Scientist: The target is GH17692 from Drosophila grimshawi: MADQYEVLESLALQESVETEILDKCRQSPNGATNMAELLADKRSHIAMPGIYLMAAMNLCSQGKVRVQQKGQHLTEDASTADNLIITLLN

The starting nanobody, numbered sequentially along its chain, is: QVQLVESGGGLVQAGGSLRLSCAASGYTSSIRYIGWFRQAPGKEREGVAAMLGGGGGPLYADSVKGRFTISRDKGKNTVYLQMDSLKPEDTATYYCAALVQVVGDDLEAQWGQGTQVTVSS

Predicted starting complex, target first:
């Protein structure tokens, strides 16, 4: 793919990813989604997990979502961000 | 509580390189994820690169993949962003940010003050 196409796609994708996360939360009965659900049909694109993680971090910093992760104090090497839980804040 | 301080920004010509540093202090063992974000004037802040806790490999935005490398020193108290093949489009304030475990399963975002990177054509 052309570099220009990839750059434009990536920028638009980040903005739409934040919107997608918020929409998934709004559609959920408990106002929450998780990374495994968000990525269920997107893992073939190697950059998708990173884009979603950074989008969740940005939404969290803006006070729009709460982010939770089960697991005591250490994330193991094989662990991905899959078990991140993202909950809409009012 | 975790404090993050960025350094290493500056002015560089297109095609050049810079290395940003993020010094973490405080309860650094509570950091689950740490990464770099950037914000250009008039634009929304965007994620650039992130490290997973436990060594699960770095994650990059497509726009910087192959050009930027995130790394951490062996003591895990400093995170770096090596930026190569810089383009004018990379001009932005770069922020170090972390998701930090605070109470129970809750994570909280912590941000540095930012460092300016300017890439001239």
């Amino acid at each position: 793919m052309a570099d220009q196409y990839e750059v434009l796609e990536s920028l638009a994708l980040q903005e739409s990813v934040e919107t997608e996360i918020l929409d998934k939360c709004r559609q959920s009965p408990n106002g929450a989604t998780n990374m495994a659900e968000l990525l269920a049909d997107k893992r073939s694109h190697i950059a998708m997990p990173g884009i979603y993680l950074m989008a969740a971090m940005n939404l969290c910093s803006q006070g729009k979502v709460r982010v939770q992760q089960k697991g005591q104090h250490l994330t193991e090497d094989a662990s991905t961000a899959d078990n991140l839980i993202i909950t809409l804040l009012n | 509580q975790v404090q993050l301080v960025e350094s290493g920004g500056g002015l560089v010509q297109a095609g050049g390189s810079l290395r940003l540093s993020c010094a973490a202090s405080g309860y650094t063992s509570s950091i689950r994820y740490i990464g770099w974000f950037r914000q250009a004037p008039g634009k929304e802040r965007e994620g650039v690169a992130a490290m997973l806790g436990g060594g699960g490999g770095p994650l990059y935005a497509d726009s910087v993949k192959g050009r930027f490398t995130i790394s951490r020193d062996k003591g895990k108290n400093t995170v770096y962003l090596q930026m190569d093949s810089l383009k004018p489009e990379d001009t932005a304030t770069y922020y170090c940010a972390a998701l930090v475990q605070v109470v129970g399963d809750d994570l909280e975002a912590q941000w540095g003050q930012g460092t300016q990177v300017t890439v001239s054509s």

All structures and effects on binding here are computed predictions, not laboratory measurements.

The first round changes the binder's L to I at position 59 and D to S at position 106. What happens?

Colleague: L59, in CDR2, rests against target G50, and D106, in CDR3, hydrogen-bonds to target Q68. The variant is a poorer predicted binder, so the start remains the running best. I59 still meets G50, but S106 only grazes target V67 and Q68, making the lost hydrogen bond a plausible cause.

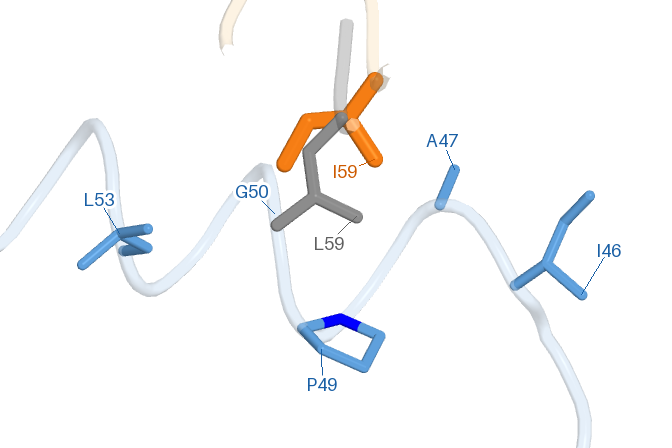
L to I at binder position 59, with the old side chain gray, the new one orange, and target residues including P49, G50 and L53 blue. Here and below, any dashes link polar atoms that lie close in one sampled model; the text counts only contacts that most of the models share.

Scientist: What about L to R at position 52 with G to H at position 57, both in CDR2?

Colleague: L52 only brushes target L53, and G57 has no steady partner. This pair is predicted to bind more tightly and becomes the running best. R52 forms a salt bridge with target D82, while H57 finds no lasting contact. The charge pairing probably helps, though neither replacement is tested alone.

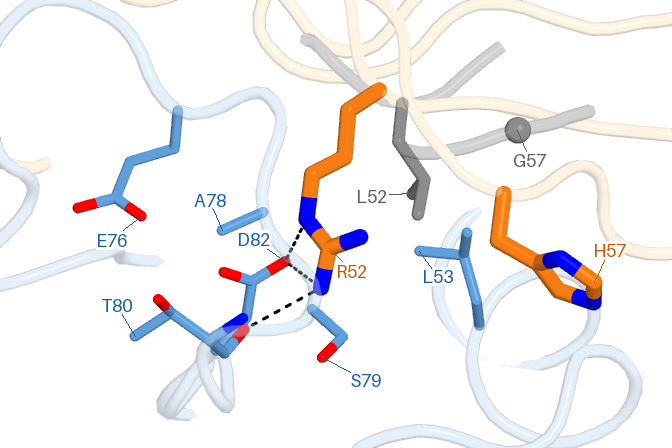
L to R at position 52 and G to H at position 57, near target L53, S79 and D82.

Scientist: And R to A at position 52 with D to K at position 105?

Colleague: R52 holds that salt bridge. D105, in CDR3, pairs backbone to backbone with target Q69 and lies against Q69 and K70. Predicted binding is weaker, so neither is kept. A52 cannot pair with target D82, and K105 retains the backbone bond but loses target K70, perhaps through charge repulsion.

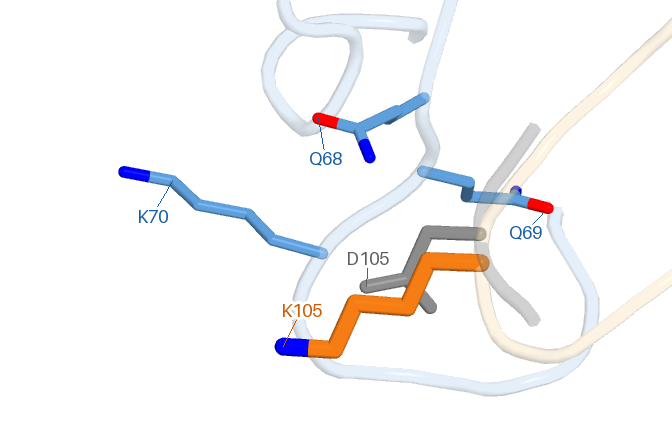
D to K at position 105, beside target Q68, Q69 and K70.

Scientist: How does D to Q at position 105 fare alone?

Colleague: Again the starting point is aspartate against target Q69 and K70. The replacement is predicted to be damaging and is dropped. Q105 keeps only the backbone bond, suggesting that a short, acidic side chain fits better beside the target's lysine.

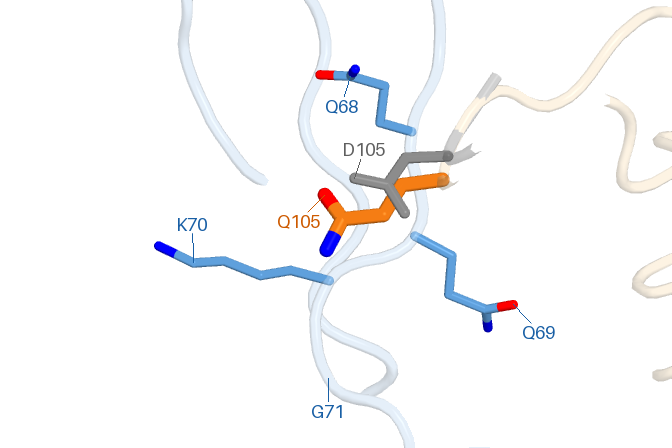
D to Q at position 105, with target Q68 through G71.

Scientist: Next is L to Q at position 99 with D to N at position 106.

Colleague: In CDR3, L99 contacts target M57, and D106 bonds to target Q68. The result is a far poorer predicted binder, and the running best stands. There is no reliable placement from which to read contacts. Putting a polar amide against methionine may be costly, but so may removing the charge at 106.

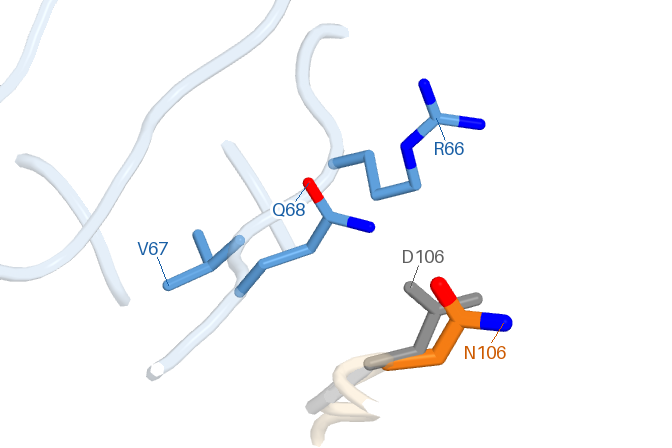
D to N at position 106, overlaid on the earlier design's pose, with target R66, V67 and Q68.

Scientist: What does Y to M at position 33 do?

Colleague: Y33, in CDR1, sits against target L53, D82 and L84 and hydrogen-bonds to Q69 and D82. With methionine, the design is predicted to bind far more weakly, so tyrosine stays. The complex becomes uncertain, probably because a flexible chain cannot replace both a flat ring and a hydrogen-bonding hydroxyl.

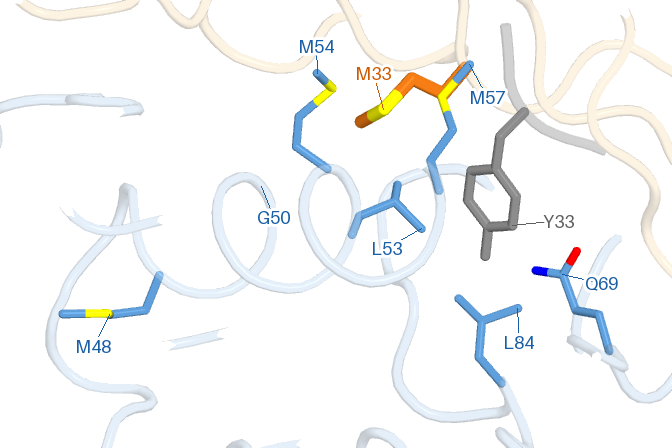
Y to M at position 33, among target L53, M57, Q69 and L84.

Scientist: And A to V at position 50?

Colleague: A50, in CDR2, touches target M54. Valine is predicted to be tolerated, with about the same binding, and the running best keeps alanine. V50 also reaches target L53, and binder R52 gains a bond to the backbone of target D77. There seems to be room for valine, but the added contacts bring no evident benefit.

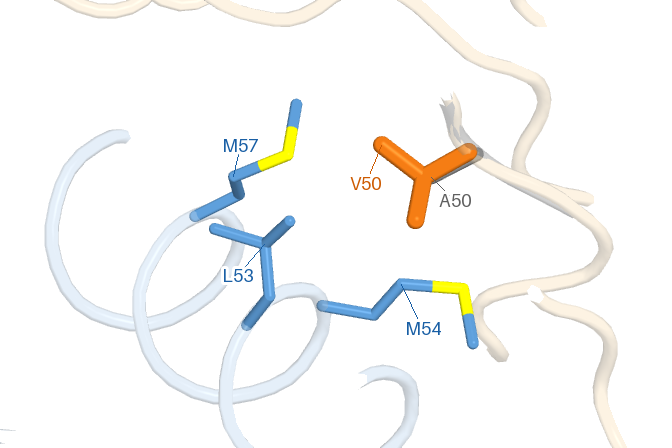
A to V at position 50, facing target L53, M54 and M57.

Scientist: This round combines G to R at position 55 with D to S at position 106.

Colleague: G55, in CDR2, skims target E76 and D77, while D106 bonds to target Q68. The combination is a poorer predicted binder and is set aside. R55 leans on E76 without a salt bridge, S106 loses the hydrogen bond, and binder R52 loses its bridge to target D82. Either loss could outweigh the new contact.

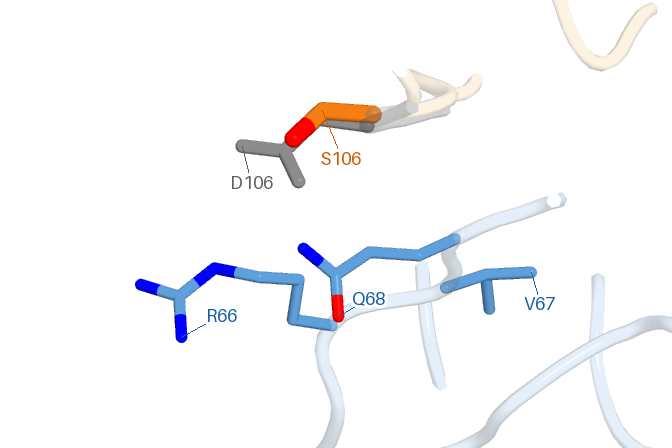
D to S at position 106, beside target R66, V67 and Q68.

Scientist: What of L to P at position 59 with L to F at position 107?

Colleague: L59 meets target G50. L107, in CDR3, shares a backbone hydrogen bond with target V67 and nestles against V67 and Q69. Together the replacements are predicted to be damaging, so both leucines remain. F107 keeps those contacts and adds target L84, but P59 has no steady partner and the binder shifts. Lost packing at 59 or extra bulk at 107 could be responsible.

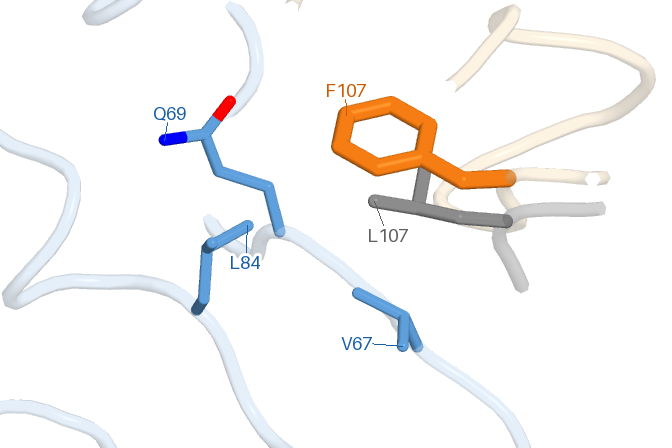
L to F at position 107, with target V67, Q69 and L84.

Scientist: How about Y to H at position 33?

Colleague: Tyrosine covers target L53, D82 and L84 and bonds to Q69 and D82. Histidine gives weaker predicted binding and is not kept. It touches target L53 and A81 and still bonds to Q69, but loses D82 and L84. The binder shifts, and its R52 salt bridge breaks. The smaller ring apparently does only part of tyrosine's job.

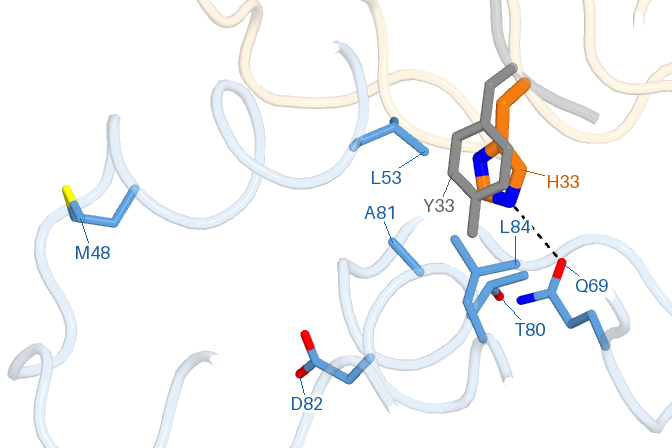
Y to H at position 33, among target L53, Q69, A81 and D82.

Scientist: And L to F at position 59?

Colleague: Leucine here touches just target G50. The replacement is predicted to be advantageous and joins the running best. F59 spreads across target P49, G50 and L53. Glycine has no side chain, so it likely leaves a shallow patch on the helix that a broad ring covers well.

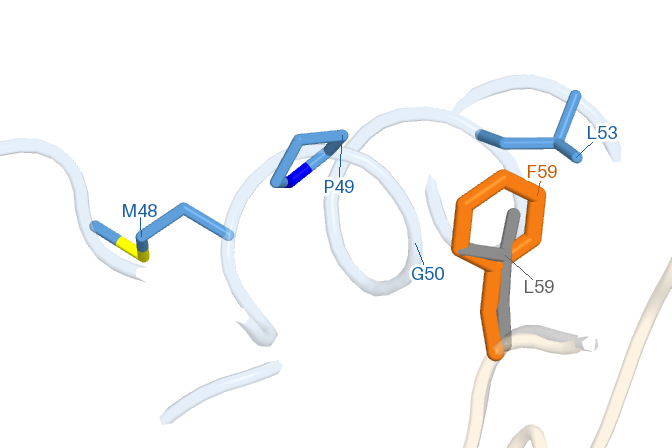
L to F at position 59, near target P49, G50 and L53.

Scientist: What happens with A to Y at position 109?

Colleague: A109, in CDR3, tucks against target C60 and S61. The variant is predicted to bind more weakly, so alanine stays. Y109 keeps both contacts and bonds to the backbone of target M57, but the binder moves. Its framework residues F37, K43 and E46 lose their contacts with target M54, L11 and S10, respectively. Accommodating the ring seems to cost more than it gains.

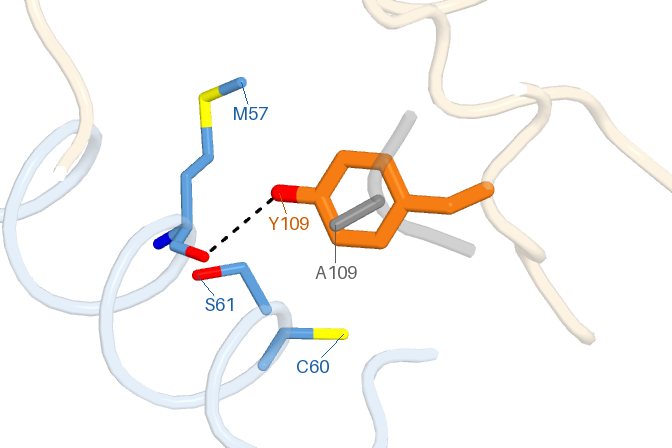
A to Y at position 109, with target M57, C60 and S61.

Scientist: Now take Y to G at position 33 with D to P at position 105.

Colleague: Y33 lies against target L53 and L84 and bonds to D82, while D105 pairs with the backbone of target Q69. Predicted binding is far weaker, and both are discarded. No dependable arrangement emerges. Glycine removes the ring and proline has no backbone NH to donate, so either could be at fault.

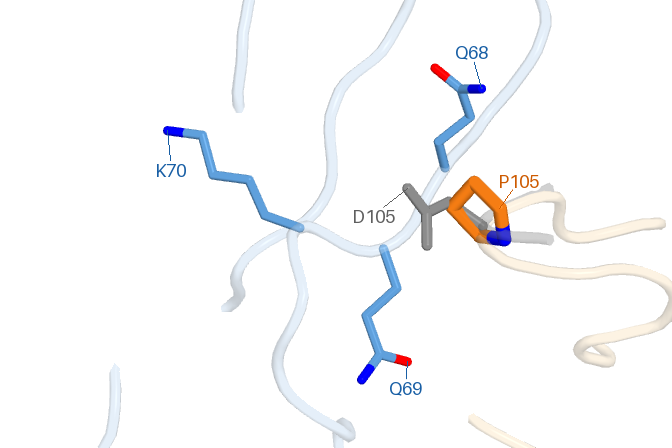
D to P at position 105, beside target Q68, Q69 and K70.

Scientist: And Y to L at position 33 with L to R at position 99?

Colleague: Y33 has those same partners, and L99 rests on target M57. This is a far poorer predicted binder, leaving the running best unchanged. Its contacts cannot be assigned with confidence. Leucine lacks tyrosine's ring and hydroxyl, and arginine brings charge to a nonpolar contact, both plausible penalties.

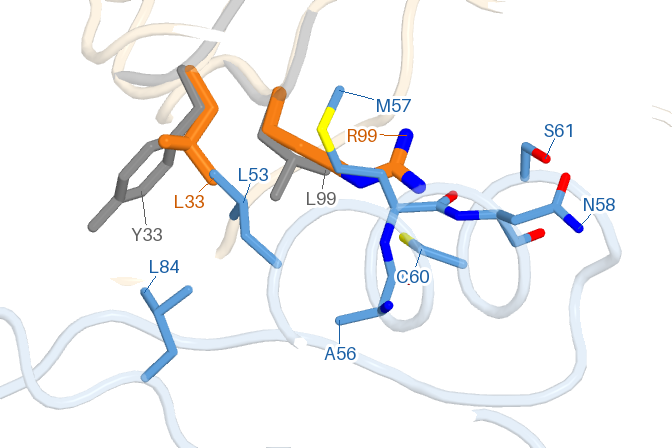
Y to L at position 33 and L to R at position 99, overlaid on the earlier design's pose, with target L53, M57 and L84.

Scientist: What about A to K at position 97 with Q to T at position 101?

Colleague: Both are in CDR3, where A97 hardly reaches target M57 and Q101 has no steady contact. The pair makes a better predicted binder and is carried forward. K97 hydrogen-bonds to target N58 and S61, and binder F37 and R45 gain contacts with N58. T101 stays unengaged, so lysine's reach to these polar helix residues is the likelier explanation, though it is not isolated.

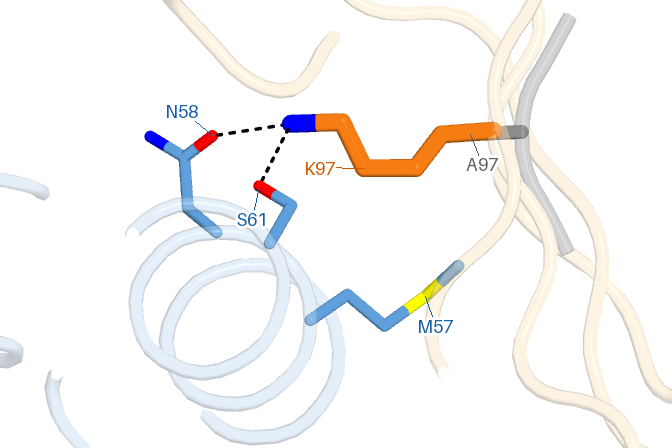
A to K at position 97, facing target M57, N58 and S61.

Scientist: How does A to Y at position 50 fare?

Colleague: A50 still touches target M54. Tyrosine is predicted to be damaging and is dropped. It covers target G50, L53 and M54, but binder F59 trades target L53 and S79 for I51 and M54, and binder H57 loses S79 too. Unlike valine, the ring appears large enough to compete with its neighbors.

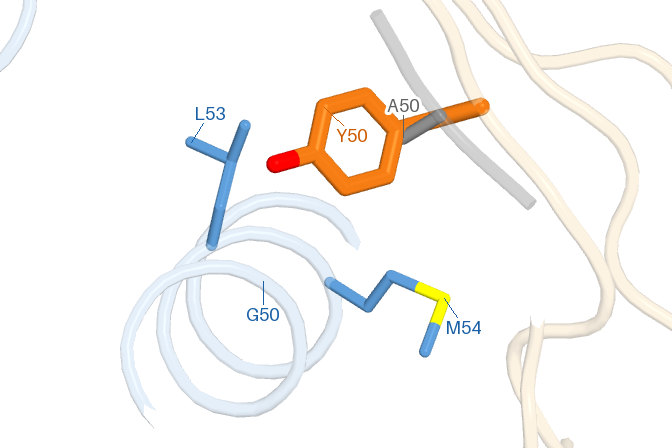
A to Y at position 50, near target G50, L53 and M54.

Scientist: Next come K to H at position 97 and L to A at position 107.

Colleague: K97 bonds to target N58 and S61, and L107 lies along target V67 and Q69. The design is predicted to bind far more weakly, so neither is kept. Its position on the target is uncertain. Both side chains get shorter, which may sacrifice polar reach at one site and nonpolar packing at the other.

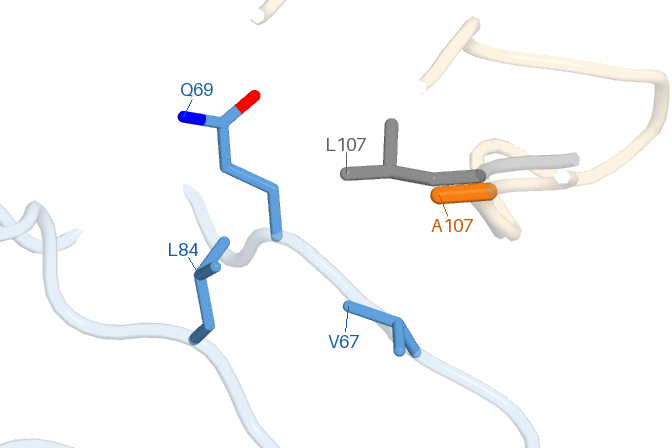
L to A at position 107, overlaid on the earlier design's pose, with target V67, Q69 and L84.

Scientist: And H to Y at position 57 with K to W at position 97?

Colleague: Binder H57 now rests on target A78 and S79, while K97 bonds to target N58 and S61. The pair is predicted to be severely damaging and is rejected. No trustworthy complex shows why. Tryptophan may be too bulky and cannot mimic lysine's charged tip, but the tyrosine may contribute too.

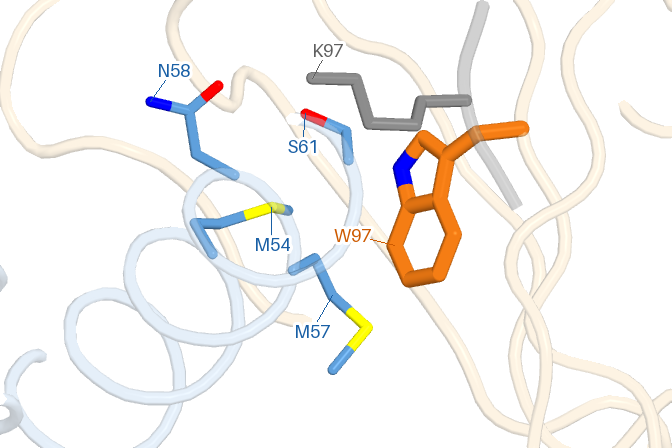
K to W at position 97, with target M54, M57, N58 and S61.

Scientist: Which design is best overall?

Colleague: The one carrying R52, H57, F59, K97 and T101. It is a far better predicted binder than the start, with a confidently modelled interface: QVQLVESGGGLVQAGGSLRLSCAASGYTSSIRYIGWFRQAPGKEREGVAAMRGGGGHPFYADSVKGRFTISRDKGKNTVYLQMDSLKPEDTATYYCKALVTVVGDDLEAQWGQGTQVTVSS

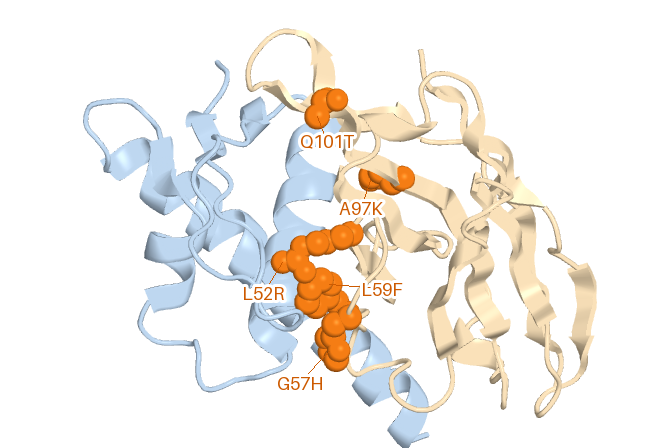
The whole final complex, with the target pale blue, the binder pale orange and side chains that differ from the start as orange spheres.

Scientist: What does this target want from a binder?

Colleague: The predictions favor aromatic and nonpolar cover for the target helix around G50, L53 and M57. Tyrosine at binder position 33 and phenylalanine at 59 have the clearest support. Paired replacements also point to leucine at 99, arginine at 52 for target D82, and lysine at 97 for target N58 and S61. Along target V67 to K70, they favor binder D105, D106 and L107, which combine backbone pairing, a side-chain hydrogen bond and packing, although only 105 is tested alone.

They argue against replacing Y33, giving up those polar partnerships, or putting large rings at binder positions 50 and 109, where small side chains suffice and tyrosine gains local contacts at the expense of others.